Interviewer: What surface does this nanobody cover on its target, an ABM domain-containing protein from Phaeosphaeriaceae?

The target sequence is MAASATPQAAITTSVHVKVIVDPVNTAAFLAALKRAQTVVTALPESVSWELYHKPEAPGEFRYTENWNASLEWIMAAAAENEACQEYFATTEKMLIKPREMEVWTRMDGDGWVVLKE

The starting nanobody, numbered sequentially, is EVQLVESGGGLVQAGGSLRLSCAASGFIYDILLSYWYRQAPGKEREWVAAITSNGTENYADSVKGRFTISRDNSKNTVYLQMNSLKPEDTAVYYCNVFVRLAAGTFYYYWGQGTQVTVSS

A model of the two together, with the target as the first chain:
């Protein structure tokens, strides 16, 4: 058990977003996403942010946002955030399927969190 | 399977009012976050207003004091009351909603838009 590992800031909400863009829009999509990521990760409540892709399936992406905040707070912050507003408006036409989002809670007890150095 | 239908657009003279509706149909648990956007000819789509599930409202500076976003959870419907309309409010108005379809699973949906035309 790695219960003694230094825990990251509390993560109360983990947001997992799957997007599938037309591959011809990949560069434009990533540029729009980077602008949103930059503003989001500057918030003190943002704990970590990661982007994943599948080399064999161009245009498929998944990003993970870990927050020390409730889902309600996150939604309110996104509603007033100009970078988030722009991201949704700009990227809507690039997607070939609706954006999917899952919301999870990290299990913090009993040594389930292990951070390696 | 979830569909958003905007309605309430039309032609109105400057100074007039319109009320837009965005009704979500299909199986949904609730609407967590709703936006109104608009797109004028030759321009990019721009944000207008937002409302969260707990009723917090946000507005673009260009519409503050004139537009009011609201929601009716029992009808899965979001509204935009537009007063003191100006020719520069002419645009196609789109709703964009964040909905819960199942425990822990959420999607963003866009409507097809409703035209608002404000004549001088």
């Amino acid at each position: 058990m790695a219960a003694s590992a230094t825990p990251q800031a509390a993560i109360t909400t983990s947001v997992h977003v799957k997007v599938i863009v037309d591959p011809v829009n990949t560069a434009a999509f990533l540029a729009a996403l980077k602008r949103a990521q930059t503003v989001v990760t500057a918030l003190p409540e943002s704990v970590s942010w990661e982007l994943y892709h599948k080399p064999e399936a161009p245009g498929e992406f998944r990003y993970t946002e870990n927050w020390n905040a409730s889902l309600e707070w996150i939604m309110a912050a996104a509603a007033e955030n100009e970078a988030c507003q722009e991201y949704f408006a700009t990227t809507e036409k690039m997607l070939i399927k609706p954006r999917e989002m899952e919301v999870w809670t990290r299990m913090d007890g009993d040594g389930w969190v292990v951070l390696k150095e | 399977e979830v569909q958003l239908v905007e309605s309430g657009g039309g032609l109105v003279q400057a100074g007039g009012s319109l009320r837009l509706s965005c009704a979500a149909s299909g199986f949904i648990y609730d609407i967590l976050l709703s936006y109104w956007y608009r797109q004028a000819p030759g321009k990019e789509r721009e944000w207008v207003a937002a409302i969260t599930s707990n009723g917090t409202e946000n507005y673009a500076d260009s519409v503050k004091g004139r537009f009011t976003i609201s929601r009716d959870n029992s009808k899965n419907t979001v509204y935009l009351q537009m007063n003191s309309l100006k020719p520069e409010d002419t645009a196609v108005y789109y709703c964009n909603v964040f909905v819960r379809l199942a425990a822990g699973t959420f999607y963003y949906y866009w409507g097809q838009g409703t035209q608002v035309t404000v004549s001088s």

Designer: It covers a helical face, including the target's L71, M75, A79 and F88, and the neighbouring loop and strand from P98 to V103. All structures and outcomes here are computed rather than measured.

Interviewer: The binder's L33, in CDR1, touches target M75. Is binding impaired by L33->V?

Designer: Yes, it is predicted to be. Valine still reaches M75, but binder A50 loses target A79. The shorter side chain probably fills this space less well.

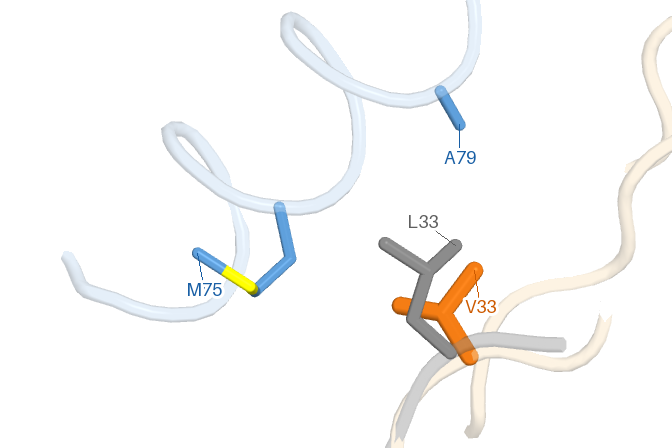
L33->V beside target M75 and A79, with the old side chain gray, the new one orange and target residues blue. Each close-up shows one of several predicted models, with close polar atoms joined by dashes; the description keeps to bonds found in a majority of the models.

Interviewer: In CDR3, F98 rests against target M75 and M101. Is F98->L better, worse or the same?

Designer: Far better in the prediction, and it becomes the incumbent, the best design so far. Leucine keeps only M101, but binder R45 gains a salt bridge to target E92, and binder Y108 a backbone hydrogen bond to target R99. Less bulk may let the loop settle against the target.

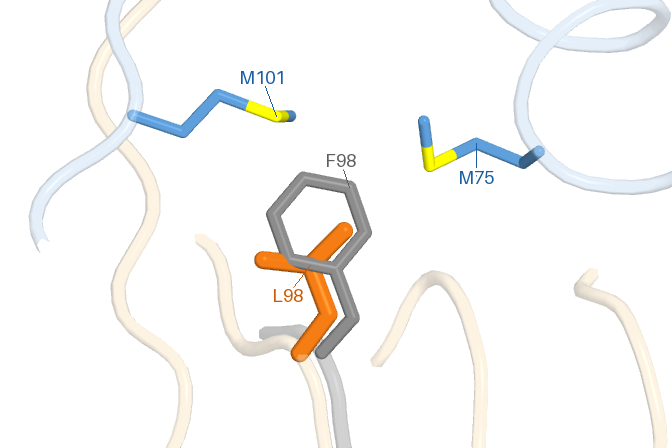
F98->L with target M75 and M101.

Interviewer: T52, in CDR2, contacts target A76. Is T52->I favourable or unfavourable?

Designer: Neither; it looks neutral in the model. Isoleucine makes the same contact, so extra hydrophobicity seems to add little. Threonine stays.

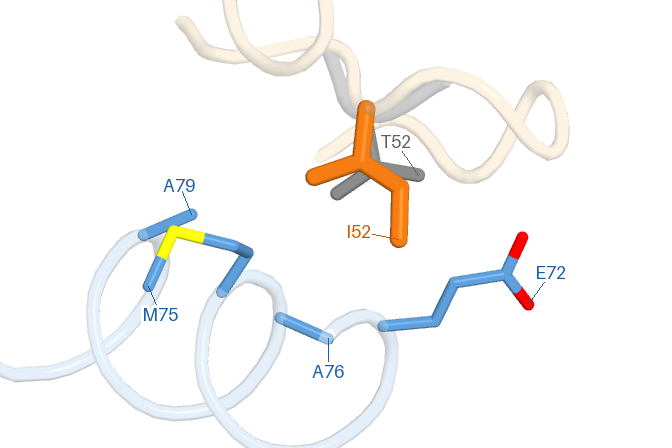
T52->I with target E72, M75, A76 and A79.

Interviewer: CDR3's Y107 lies against target E100 and hydrogen-bonds to it. What should we expect from Y107->D?

Designer: Probably greatly diminished binding. The variant has no reliable modelled placement, so its contacts are unknown. Aspartate may be repelled by the negatively charged E100.

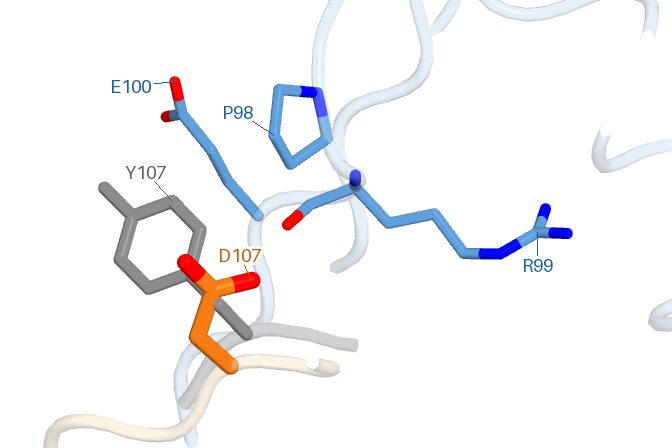
Y107->D with target P98, R99 and E100.

Interviewer: S53, in CDR2, has no consistent target contact. Would S53->D help engagement?

Designer: No, predicted engagement seems unaffected. Aspartate finds no lasting partner either, and serine stays.

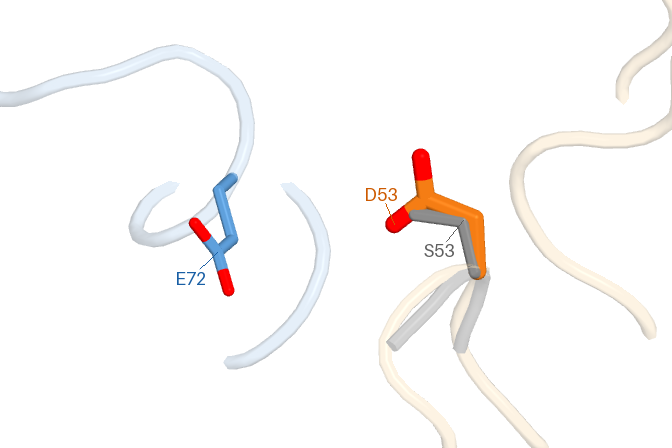
S53->D with target E72.

Interviewer: CDR3's G104 forms a backbone hydrogen bond with target V103. Which way, if any, would G104->L move binding?

Designer: Downward, as modelled. The bond disappears, leucine only grazes target M101, E102 and V103, and binder F106 loses target L71. Glycine may permit a loop shape that larger residues strain.

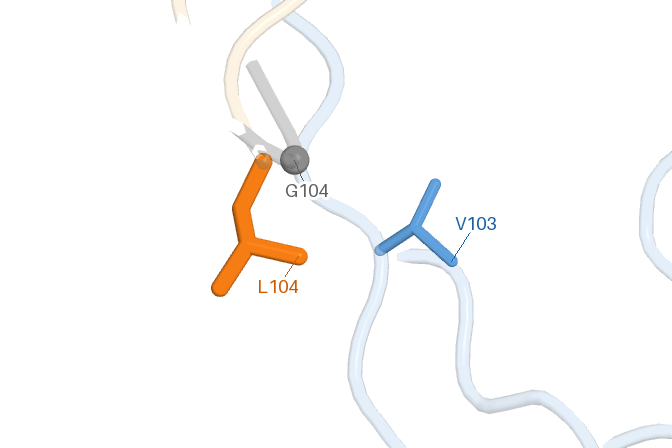
G104->L with target V103.

Interviewer: CDR3's Y108 contacts target F88 and R99, with that backbone bond to R99. Does Y108->P impair binding?

Designer: Yes, severely, in the prediction, with no trustworthy bound arrangement. Proline lacks a backbone NH and restricts the chain, which would plausibly disrupt the pairing with R99.

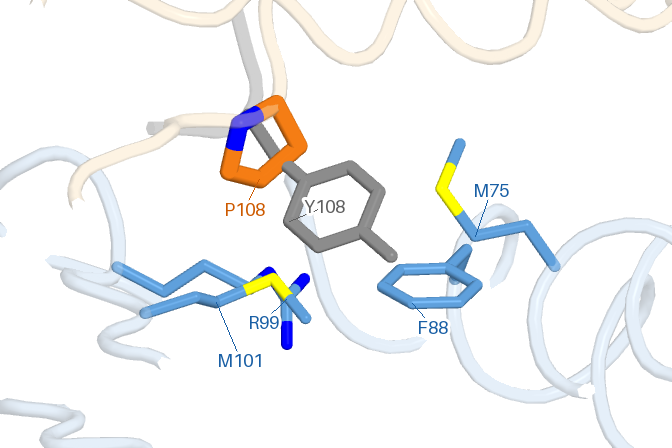
Y108->P with target M75, F88, R99 and M101.

Interviewer: CDR1's L32 touches target L71, and Y108 still meets target F88 and R99. How does L32->F/Y108->T compare with the incumbent?

Designer: It is predicted to be far worse. Phenylalanine adds target M75, and threonine keeps the backbone bond but loses the packing against F88 and R99. Binder Y35 and A50 also lose contacts. Threonine may be too short, though either replacement could be responsible.

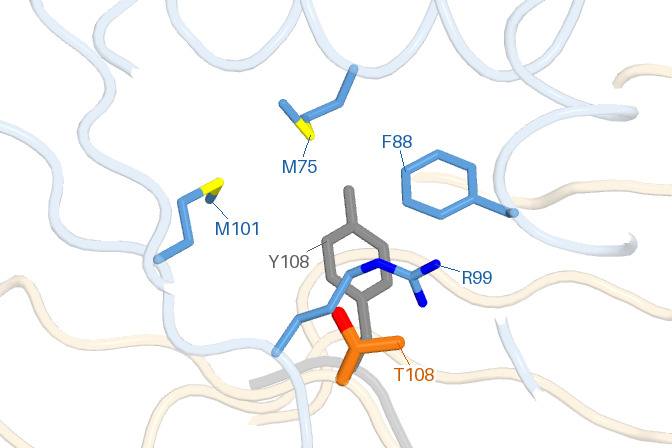
Y108->T with target M75, F88, R99 and M101.

Interviewer: Back to Y107, hydrogen-bonded to target E100. Is Y107->N favourable?

Designer: Unfavourable, by the model. Asparagine still touches E100 but loses the hydrogen bond. It is uncharged, so repulsion cannot be the whole story here; small polar side chains may simply fit poorly.

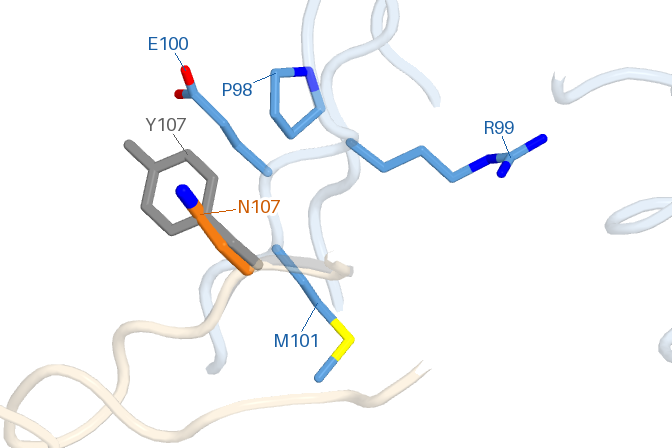
Y107->N with target P98, R99, E100 and M101.

Interviewer: CDR3's F106 contacts target L71, M101 and V103 and bonds to M101's backbone, while Y107 meets target E100. What is expected of F106->K/Y107->I?

Designer: Probably much weaker binding, and the complex cannot be modelled with confidence. A charged lysine in that hydrophobic patch is a plausible cause, but neither replacement is tested alone.

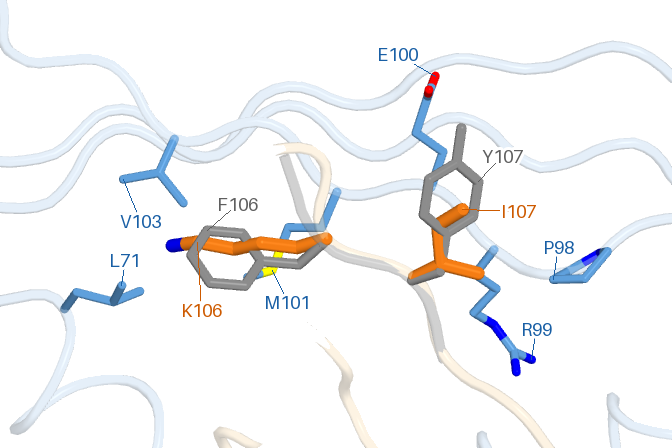
F106->K/Y107->I laid onto the earlier design's pose, with target L71, M101, V103 and P98 to E100.

Interviewer: From those same residues and contacts, would F106->Y/Y107->V help?

Designer: Yes, it should help, according to the prediction, and it becomes the incumbent. Tyrosine keeps all of phenylalanine's contacts, while valine sits against target P98 instead of E100. Binder R45 also gains packing against target E92. A retained ring beside a new nonpolar contact may explain the gain, but the credit belongs to the pair.

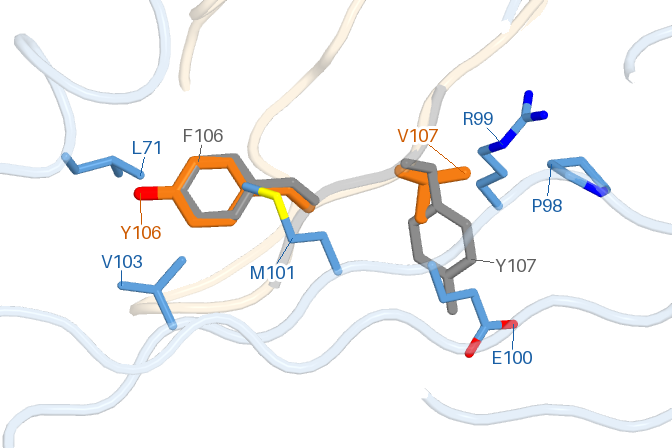
F106->Y/Y107->V with target L71, M101, V103 and P98 to E100.

Interviewer: CDR3's N96 just brushes target F88, and G104 bonds to target V103's backbone. Where does N96->I/G104->K move binding?

Designer: Sharply downward, computationally. Lysine keeps the bond and lies against V103, while isoleucine has no stable contact. Binder Y35 loses target F88, and binder E44 loses a salt bridge to target K93. Removing glycine may again strain the loop, but the replacements' effects cannot be separated.

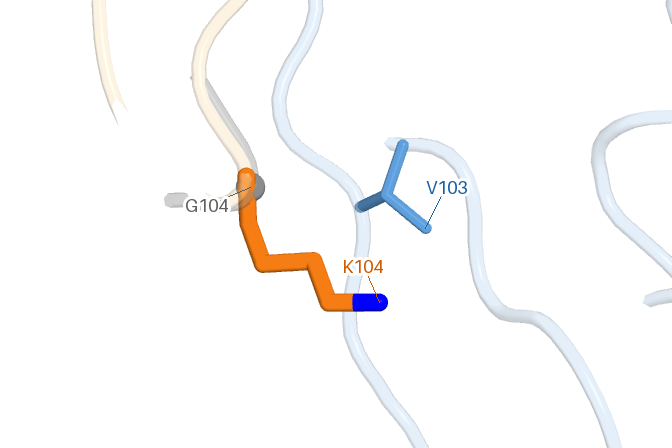
G104->K with target V103.

Interviewer: Y106 now spans target L71, M101 and V103. Is binding impaired by Y106->I?

Designer: Yes, the model has it impaired. Isoleucine keeps M101 and the backbone bond but loses L71 and V103, and binder L98 also loses M101. Despite contacts gained elsewhere, it seems to take a ring to span this patch.

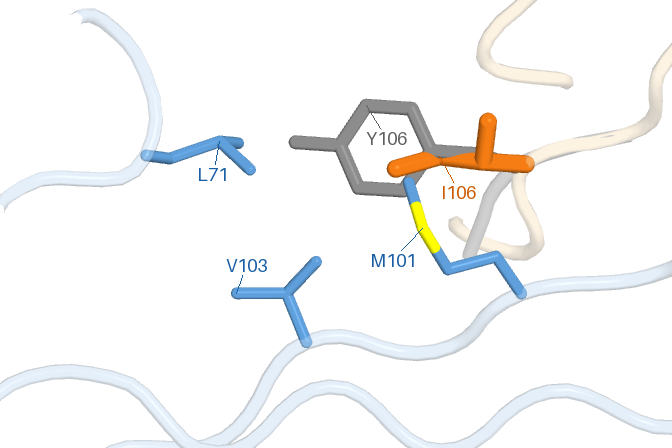
Y106->I with target L71, M101 and V103.

Interviewer: Y108 still touches target F88 and R99. Is Y108->M better, worse or the same?

Designer: Better, as predicted, making it the incumbent. Methionine preserves both contacts and the backbone bond. Binder Y35 gains a hydrogen bond to target A78's backbone, and binder L33 and W110 gain target A79 and A89, although the E44 salt bridge goes. A long, flexible side chain may let the nanobody sit closer to the helices.

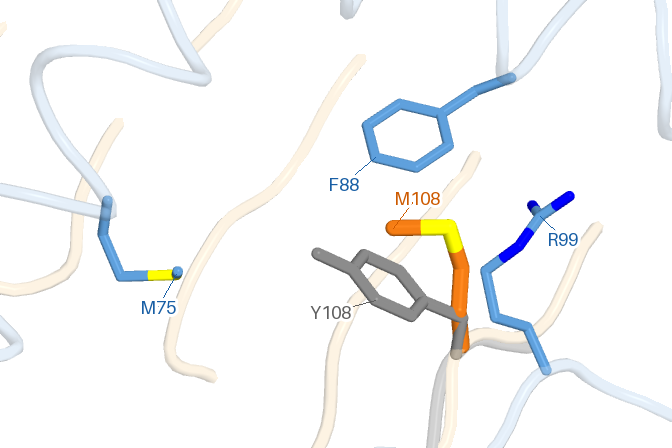
Y108->M with target M75, F88 and R99.

Interviewer: CDR3's T105 only skims target M101. Is T105->V favourable or unfavourable?

Designer: Neither; the prediction looks neutral. Valine is similar in shape and just as peripheral, so threonine stays.

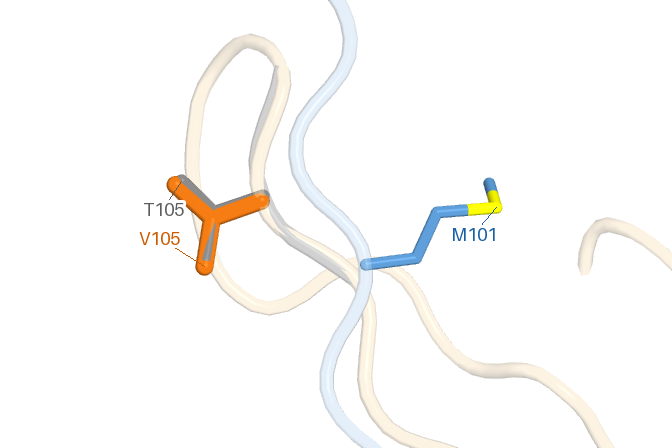
T105->V with target M101.

Interviewer: V107 rests against target P98. What is the expected outcome of V107->D?

Designer: Probably diminished binding, so valine stays. Aspartate gives up the P98 contact and lies near target E100, where the like charges presumably repel.

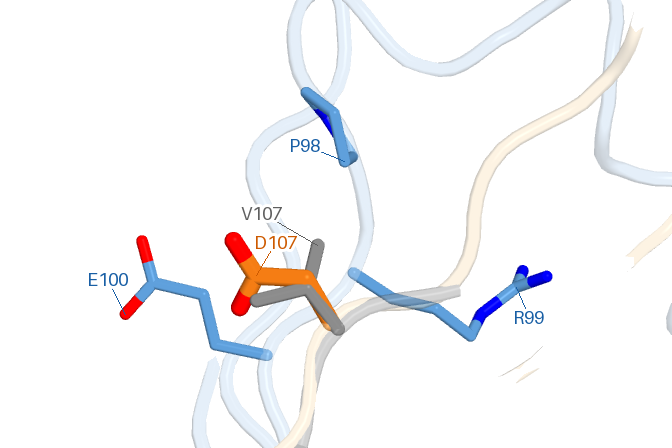
V107->D with target P98, R99 and E100.

Interviewer: Which design comes out best overall?

Designer: The one carrying F98->L/F106->Y/Y107->V/Y108->M. It is predicted to bind far better than the start, with a confidently modelled interface.

Its sequence is EVQLVESGGGLVQAGGSLRLSCAASGFIYDILLSYWYRQAPGKEREWVAAITSNGTENYADSVKGRFTISRDNSKNTVYLQMNSLKPEDTAVYYCNVLVRLAAGTYVMYWGQGTQVTVSS

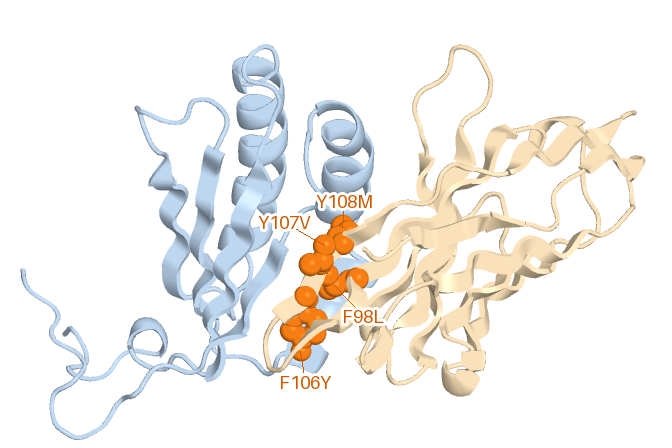
The whole final complex, with the target pale blue, the binder pale orange and side chains that differ from the start as orange spheres.

Interviewer: What does this target want from a binder?

Designer: The predictions favor a CDR3 that pairs with the target's backbone at R99, M101 and V103, through binder positions 108, 106 and 104. They favor glycine at 104, an aromatic ring at 106 and a long, flexible, nonpolar side chain at 108 against target F88. Leucine suits 98, and valine suits 107, at least alongside Y106.

On the helices, the modelled interface rests on binder L32, L33, Y35, Y37, W47 and W110, with R45 supplying a salt bridge to target E92. The replacements tried at binder 52, 53 and 105 make little difference. The predictions argue against shortening L33, placing aspartate or asparagine at 107 or proline at 108, and giving up either the glycine at 104 or the ring at 106.